# Editing a nanobody against the UPF0738 protein BpOF4_01860

Our target is BpOF4_01860, a protein of the UPF0738 family. The site we are looking at spans several strands, their loops and neighbouring helices, and it mixes hydrophobic side chains with charged ones.

Here is the target: MKKLNVLEITKNSEGYAAACEHTFTQDEIKGIKAGERMLVDSDGLALIYIIEDDEQFYYVSFGQNTWPMLDEAYKTETPLILEFDSNHTLELVQLHAELDFLLENIEGNSNYGEELETAVCEVFKKTV

And here is our starting binder, a nanobody: EVQLVESGGGLVQAGGSLRLSCVASGITLEGEVIAWYRQPPGNERDWVATIFRRAKDYADSVKGRFTVSRDNAKNTLYLQMNSLEPEDTATYYCWDERRNIWGQGTLVTVSS

The predicted pose of the binder on its target:
């Protein structure tokens, strides 16, 4: 399973930008599309956005250090842009809707584990 | 209500083949991240394969022997298992990753 760790999220004039580590070539980046699905990584305490090409999919991992800025983008419904480099970006479309779905699913759901639920609730709020 | 129901398990000799099915209701599998996991007797669940749209990924231990596929018209996920080994003996589950919903499982026993 190929995972790309988000290093940081910063705010700019066009929205929020997520910088990630990757080993893609320029040609590979051209084929990458937003998957419009988010998942939970309970063991890694991370939230996942899926990106894909014609043959493979990849997990863009938002670790706990990125959650405060992710929450800002979520609550303001501001676009979140994945930056591969200064010339290649990808808008993570449907992020608000998918994150909204995950947050509802996590609340009060022991299947995700107590540690994840607690950590998510502390950052994304609200009903504790 | 989302349900996943596995079937197709059974007893097979080493070197044999089986095809497992996972029939879904309450969701349309085409747009979902669905995985096969297996739980060997007395052990934890191990990842086997994942499918998302056209993309597929496999655990190293099953690459070249197992193929995951989806029939959208039947809303069914398949796991074709070839060249089976005794180490493949397990209960096989399909899993909707987005919703964290598991099927009930189907038992595969591979005899030497």

Nothing here rests on a binding measurement; every structure and outcome is predicted. We number each chain sequentially, without an antibody numbering scheme.

At the start, the binder's CDR1 loop lies by target Arg37 and Leu39, CDR2 covers target Ile50, Glu52 and Phe57, and CDR3 reaches target Glu98, Phe101 and Tyr112. Each round edits the best design so far, which we call the baseline, and is judged against it.

## Round 1: p.Val33Trp/p.Arg98Phe

We begin with two aromatic replacements, and they are predicted to be severely damaging. In the baseline, binder Val33 rests on target Leu39 and Ile50, while binder Arg98 forms a salt bridge with target Glu98. The variant cannot be placed reliably, so crowding by tryptophan and loss of the charge pair are only plausible explanations. We keep the starting design.

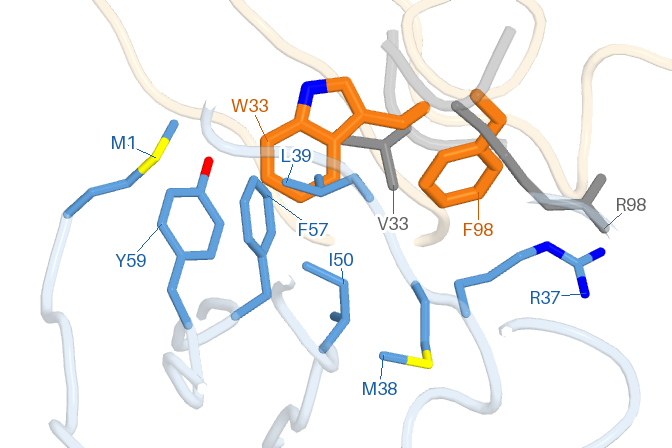
Here are p.Val33Trp/p.Arg98Phe, with old side chains gray, new ones orange, and target residues, including Arg37, Leu39 and Ile50, blue. Throughout, dashed lines are the polar contacts of just the one model drawn; a bond that most other predictions lack is treated as absent in the text.

## Round 2: p.Glu32Tyr/p.Phe52Gly

Tyrosine at 32 with glycine at 52 is predicted to be highly damaging, and neither stays. Binder Glu32 only grazes target Arg37, but binder Phe52 nestles among target Gly35, Arg37, Ile50, Glu52 and Phe57. No dependable complex emerges for the variant. Glycine would presumably leave that space empty, although we cannot separate the two edits.

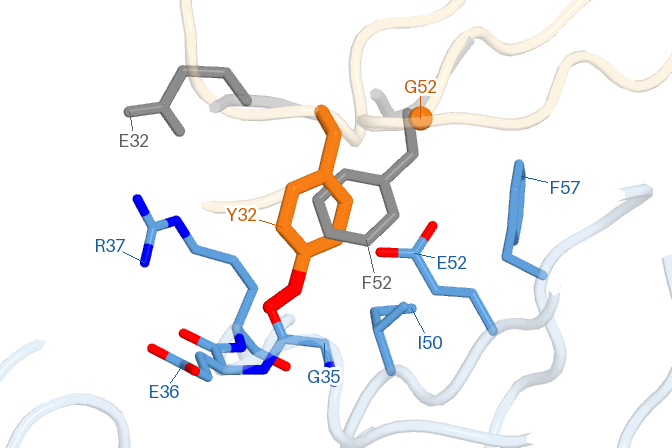
We see p.Glu32Tyr/p.Phe52Gly beside target Arg37, Ile50 and Phe57.

## Round 3: p.Gly31Lys/p.Arg54Ser

Lysine at 31 and serine at 54 are predicted to be tolerated, with no real change, so the baseline stands. Binder position 31 keeps its backbone hydrogen bond to target Arg37, and binder Asn100 gains packing against target Asn111. Serine gives up the salt bridge from binder Arg54 to target Asp54, which suggests that this bridge matters little.

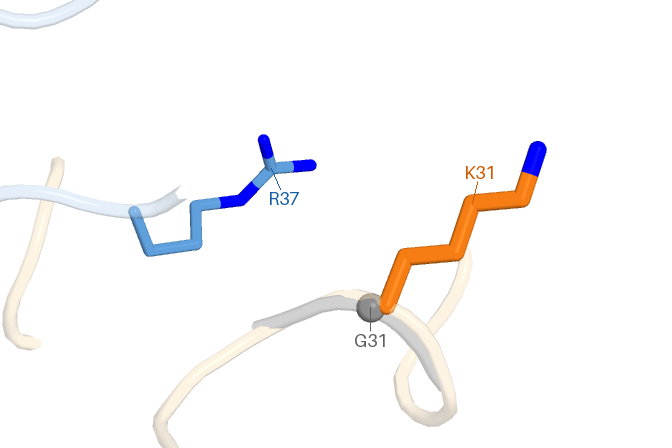
This view shows p.Gly31Lys with target Arg37.

## Round 4: p.Arg54Pro/p.Asn100Asp

For proline at 54 and aspartate at 100, the prediction is neutral: tolerated, but not carried forward. The bridge to target Asp54 again disappears at no apparent cost. Binder Asp100 still leans on target Tyr112, though it lacks the asparagine's hydrogen bond to the backbone of target Asn111.

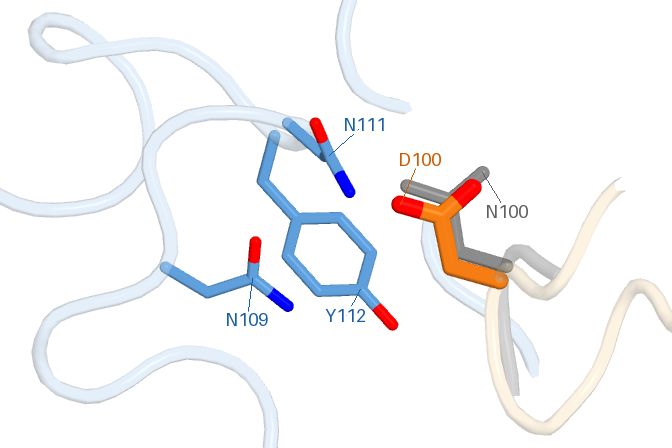
Target Asn109, Asn111 and Tyr112 are drawn with p.Asn100Asp.

## Round 5: p.Phe52Leu/p.Arg53Lys

Next come leucine at 52 and lysine at 53, predicted to be severely damaging. In the baseline, which we keep, binder Arg53 pairs with target Glu52 and hydrogen-bonds to the backbone of target Gly35. The variant has no trustworthy binding geometry. Hydrophobicity and charge are both preserved, so shape may be what is missing: a flat ring, a forked guanidinium group, or both.

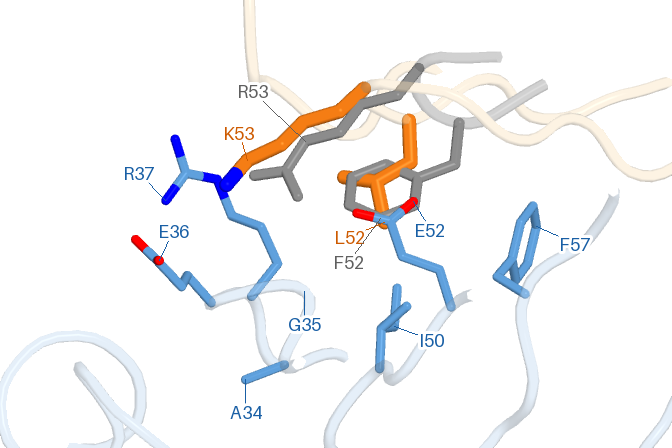
Here p.Phe52Leu/p.Arg53Lys appear with target Gly35, Ile50, Glu52 and Phe57.

## Round 6: p.Arg53His/p.Ala55Asn

Histidine at 53 with asparagine at 55 is predicted to be strongly advantageous, and this becomes our baseline. Binder His53 trades the arginine's salt bridge and its bond to target Gly35 for packing and a hydrogen bond with target Glu52.

Binder Ala55 simply lies against target Gln56 and Phe57. Asparagine keeps that packing and adds hydrogen bonds to target Glu52 and the backbones of target Asp53 and Gln56. An amide can both donate and accept hydrogen bonds, which probably suits this loop, but the gain belongs to the pair.

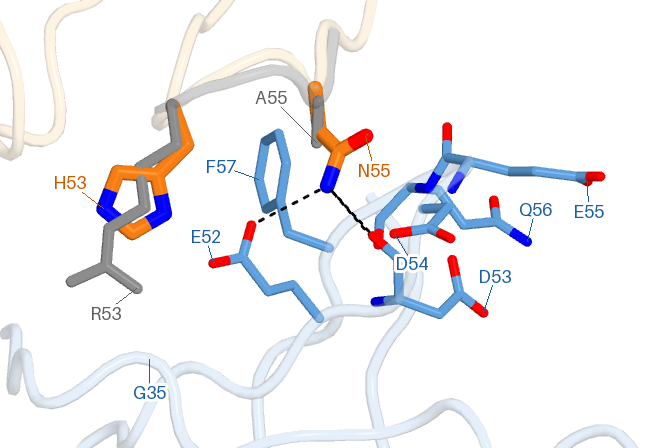
We see p.Arg53His/p.Ala55Asn alongside target Glu52, Asp53, Gln56 and Phe57.

## Round 7: p.Arg99Lys/p.Asn100Lys

Two lysines in CDR3 are predicted to be advantageous, and both enter the baseline. Binder Asn100 by now packs only against target Tyr112. The longer Lys100 also lies along target Val40 and Asn111 and hydrogen-bonds to the Val40 backbone, while its own backbone bonds to target Asn109 and Asn111. Binder Lys99 stays on target Phe101 and adds a backbone bond to target Asn109.

These gains seem to outweigh changes elsewhere: binder Glu32 loses a salt bridge to target Arg37, binder Trp47 leaves target Met1, and binder Arg54 nears the like-charged target Lys33.

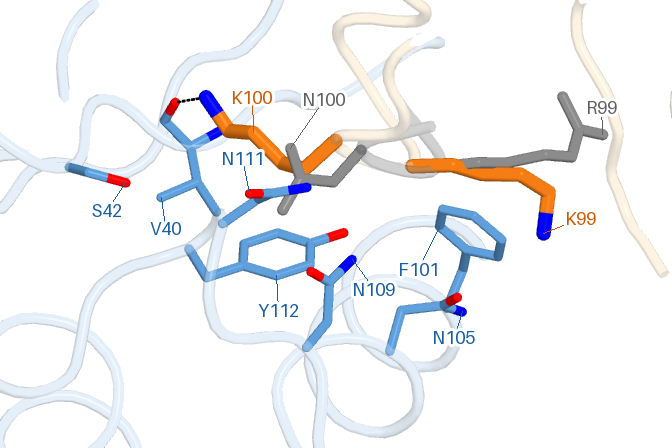
This view places p.Arg99Lys/p.Asn100Lys among target Val40, Phe101, Asn109, Asn111 and Tyr112.

## Round 8: p.Phe52Leu/p.Lys99Val

Leucine at 52, now with valine at 99, is predicted to be damaging, so we set it aside. Of the phenylalanine's partners, binder Leu52 retains only target Ile50, although binder His53 now touches target Gly35. Binder Val99 still meets target Phe101, but the backbone bonds to target Asn109 vanish. Either loss could contribute.

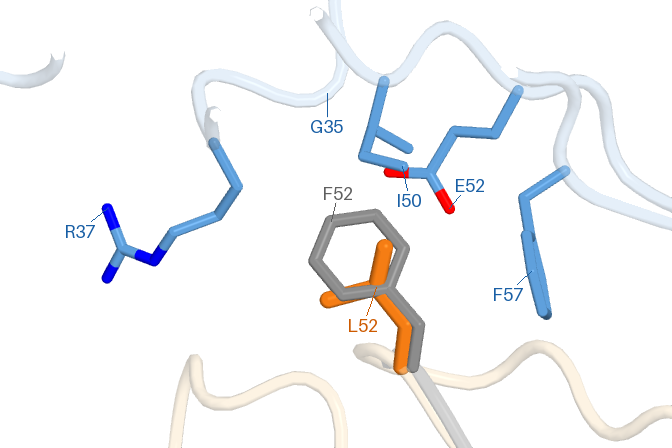
Here is p.Phe52Leu with target Gly35, Arg37, Ile50, Glu52 and Phe57.

## Round 9: p.Asn55Met/p.Ile101Thr

With methionine at 55 and threonine at 101, the predicted effect is severely damaging, and the baseline holds. Binder Met55 lies along target residues Asp54 to Phe57 but makes none of the asparagine's hydrogen bonds, and binder Phe52 and His53 stop packing against target Glu52. Binder position 101 just brushes target Asn111 either way, so the lost polar network is the likelier cause.

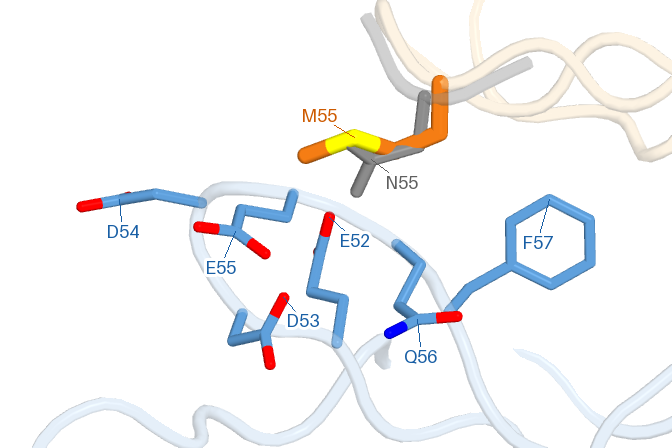
Target residues Glu52 through Phe57 accompany p.Asn55Met.

## Round 10: p.Phe52Ile/p.Lys99Ser

Isoleucine at 52 and serine at 99 are predicted to be highly damaging, and we keep neither. Binder Ser99 preserves the lysine's contacts. Binder Ile52 holds target Arg37, Ile50 and Phe57 but misses target Glu52 and Gly35, the latter now touched by binder His53. Binder Asn55 also slips off target Phe57, so a branched side chain may unsettle its CDR2 neighbours.

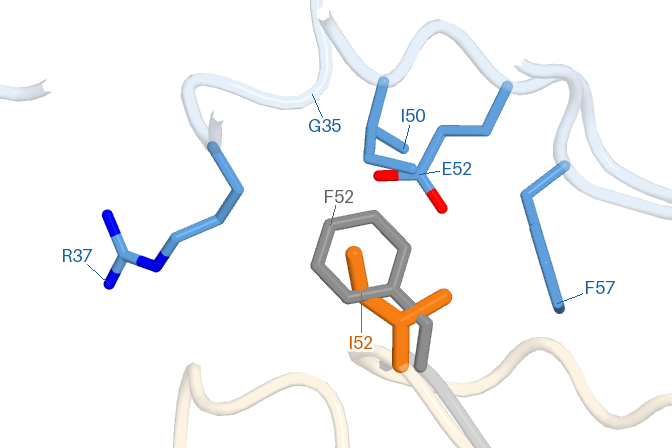
We see p.Phe52Ile near target Arg37, Ile50 and Phe57.

## Round 11: p.Gly31Thr/p.Lys99Arg

Threonine at 31, with a return to arginine at 99, is predicted to be advantageous and gives us a new baseline. Binder Thr31 keeps the backbone bond to target Arg37 and adds a hydrogen bond through its hydroxyl. Binder Glu32 regains its salt bridge to that arginine, and binder Asp57 bonds to the backbone of target Met1.

Binder Arg99 remains on target Phe101, while the backbone bonds to target Asn109 go. A better hold on target Arg37 may more than compensate.

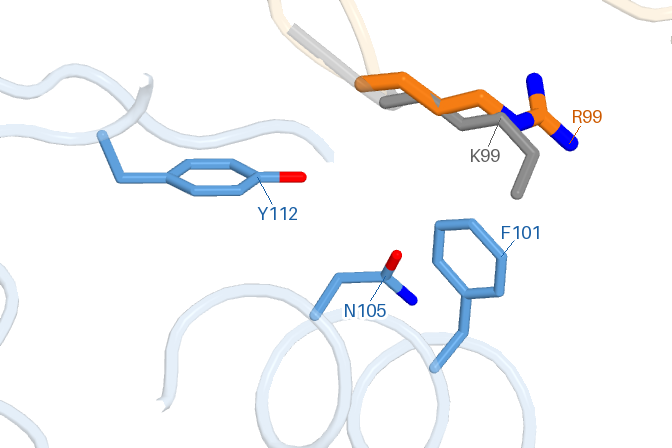
This view shows p.Lys99Arg with target Phe101, Asn105 and Tyr112.

## Round 12: p.Thr31Ala/p.Arg98Ser

Alanine at 31 with serine at 98 is predicted to be severely damaging; the baseline stays. Binder Arg98 stretches across target Arg37, Leu39 and Phe101 and pairs with target Glu98. Serine retains only the backbone bond to target Tyr112, and binder Ala31 loses the hydroxyl bond. Relieving the repulsion between binder Arg98 and target Arg37 apparently cannot repay all this.

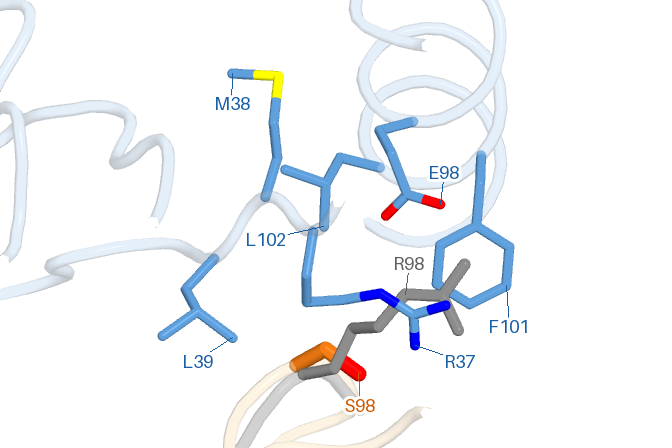
Here p.Arg98Ser appears with target Arg37, Leu39, Glu98 and Phe101.

## Round 13: p.Arg98Asp/p.Ile101Val

What about aspartate at 98 and valine at 101? They are predicted to be highly damaging, and are dropped. Binder Asp98 does gain a salt bridge to target Arg37, but it loses target Glu98 and Phe101. The bonds from the binder's Thr31 hydroxyl and Asp57 also go, and binder Val101 makes no lasting contact. The new charge pair seems worth less than what it displaces.

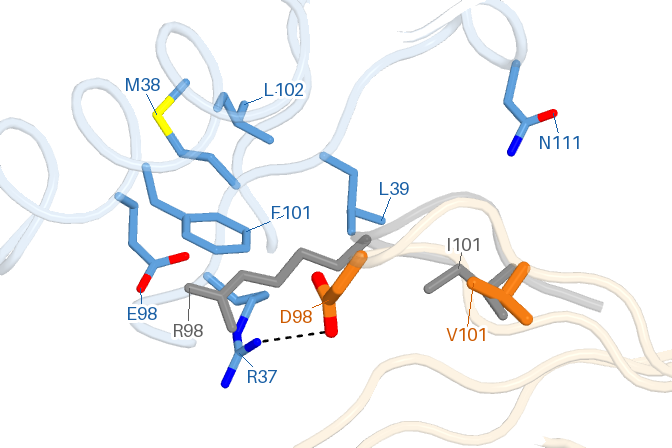
Target Arg37, Glu98, Phe101 and Asn111 are drawn with p.Arg98Asp/p.Ile101Val.

## Round 14: p.Thr50Pro/p.Asp57Ser

In CDR2, proline at 50 and serine at 57 are predicted to be damaging, so we move on without them. Binder Pro50 keeps the threonine's contact with target Phe57 and adds target Met1, whereas binder Ser57 loses the aspartate's hold on both. That loss may explain the result, or proline may strain the backbone.

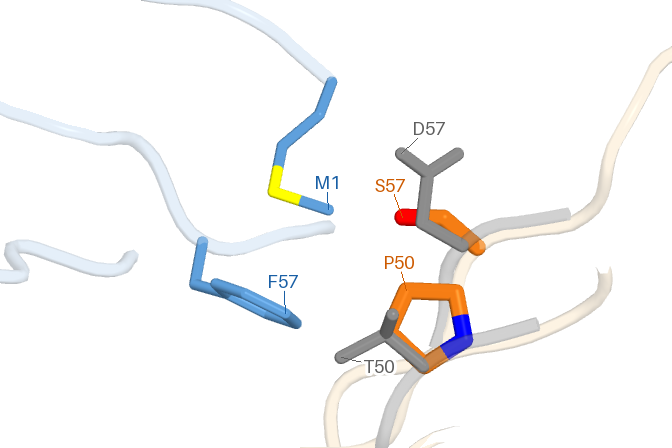
We see p.Thr50Pro/p.Asp57Ser beside target Met1 and Phe57.

## Round 15: p.Glu32Tyr/p.Phe52Tyr

Tyrosines at 32 and 52 are predicted to be severely damaging, leaving the baseline unchanged. Binder Tyr32 forfeits the salt bridge to target Arg37. Binder Tyr52 keeps most of the ring's packing and even hydrogen-bonds to the backbone of target Gly35. The lost bridge or an awkwardly buried hydroxyl could be responsible; the contacts alone hardly explain so large an effect.

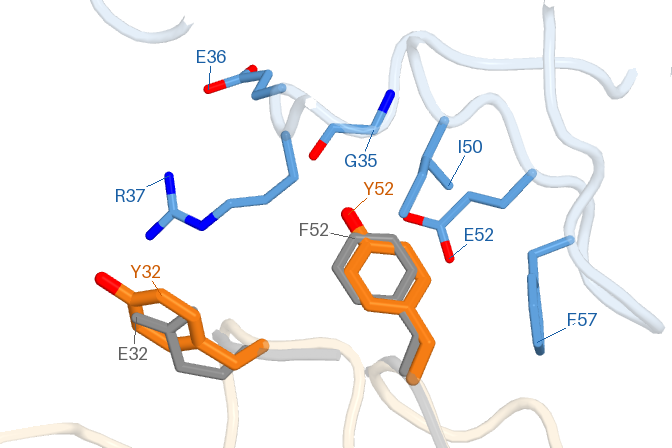
Here are p.Glu32Tyr/p.Phe52Tyr with target Gly35, Arg37, Ile50 and Phe57.

## Round 16: p.Val33Asp/p.Asp57Glu

Aspartate at 33 plus glutamate at 57 is predicted to be highly damaging and is not adopted. We have no reliable arrangement to inspect. Since binder Val33 sits against target Leu39, a charge there would probably shed water without finding a partner. Lengthening binder Asp57 might also disturb its bond to target Met1.

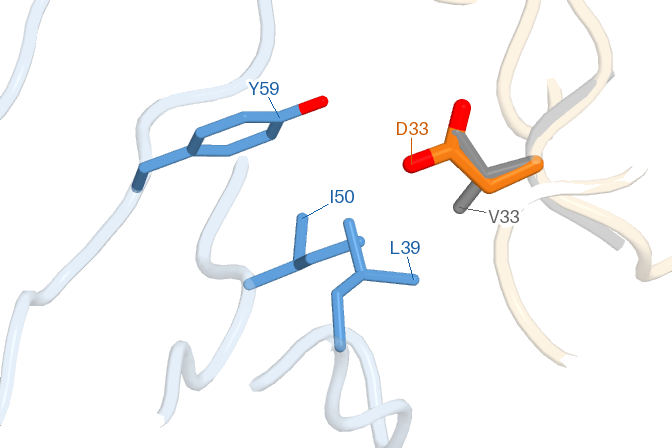
With the variant laid onto the baseline's pose, p.Val33Asp appears by target Leu39, Ile50 and Tyr59.

## Round 17: p.Thr31Leu/p.Arg98Leu

For leucines at 31 and 98, the predicted effect is severely damaging, and we retain the baseline. The variant's placement is uncertain, so we reason from chemistry. Leucine offers hydrophobic bulk, but it can replace neither the hydroxyl bond to target Arg37 nor the salt bridge to target Glu98.

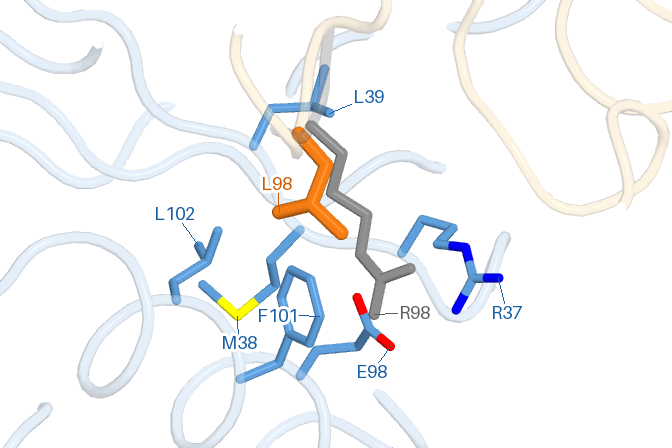
Overlaid on the baseline's pose, p.Arg98Leu is shown with target Arg37, Leu39, Glu98 and Phe101.

## Round 18: p.Thr31Asp/p.Arg98His

Aspartate at 31 and histidine at 98 are predicted to be damaging, and neither is kept. Binder Asp31 makes only the backbone bond to target Arg37. Binder His98 preserves the arginine's packing and meets target Glu98 with a hydrogen bond in place of a salt bridge. That partial imitation may be why this variant suffers less than the others at position 98.

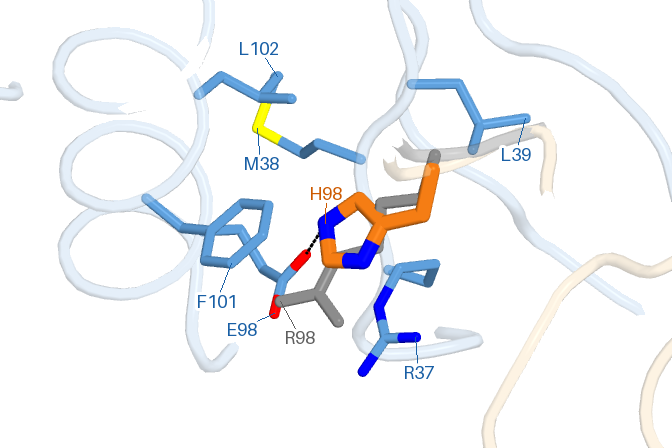
This view shows p.Arg98His among target Arg37, Leu39, Glu98 and Phe101.

## The resulting design: p.Gly31Thr/p.Arg53His/p.Ala55Asn/p.Asn100Lys

Our best design is the baseline from round 11, and its edits together are predicted to be strongly advantageous relative to the start. Position 99 is back to its original arginine.

Here is its sequence: EVQLVESGGGLVQAGGSLRLSCVASGITLETEVIAWYRQPPGNERDWVATIFHRNKDYADSVKGRFTVSRDNAKNTLYLQMNSLEPEDTATYYCWDERRKIWGQGTLVTVSS

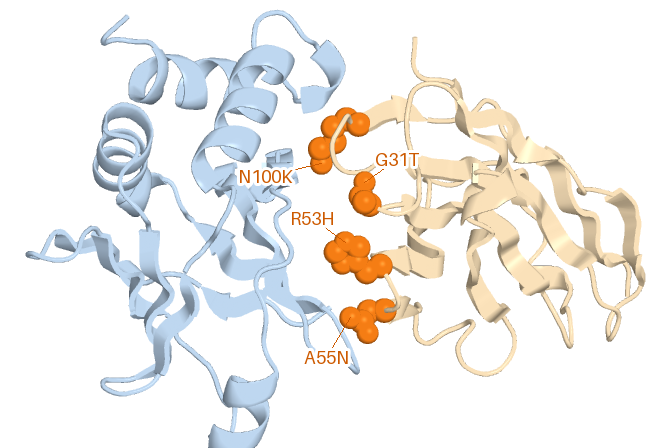
The whole complex shows the target in pale blue and the binder in pale orange, with side chains that differ from the start as orange spheres.

So what does this target want? In CDR2, the predictions favor phenylalanine at binder position 52, against target Arg37, Ile50 and Phe57. Every variant replacing it fares worse, though always alongside a second edit. Next to it, they favor binder His53 and Asn55, polar side chains that hydrogen-bond to target Glu52 and, for the asparagine, the adjoining loop. Binder Thr50 and Asp57 appear worth keeping, while position 54 looks permissive.

In CDR3, the predictions favor long, positive side chains: binder Arg98 to span target Leu39 and Phe101 and pair with target Glu98, and binder Lys100 to reach the backbone of target Val40. In CDR1, they favor a small hydroxyl at 31 and an acid at 32 for target Arg37, with a compact hydrophobic residue at 33 for target Leu39.

They argue against bulk or charge at binder position 33, against giving up the amide at 55, and against shortening binder Arg98 or reversing its charge, even with a positive neighbour close by. Because the edits come in pairs, each of these single-position preferences remains an inference.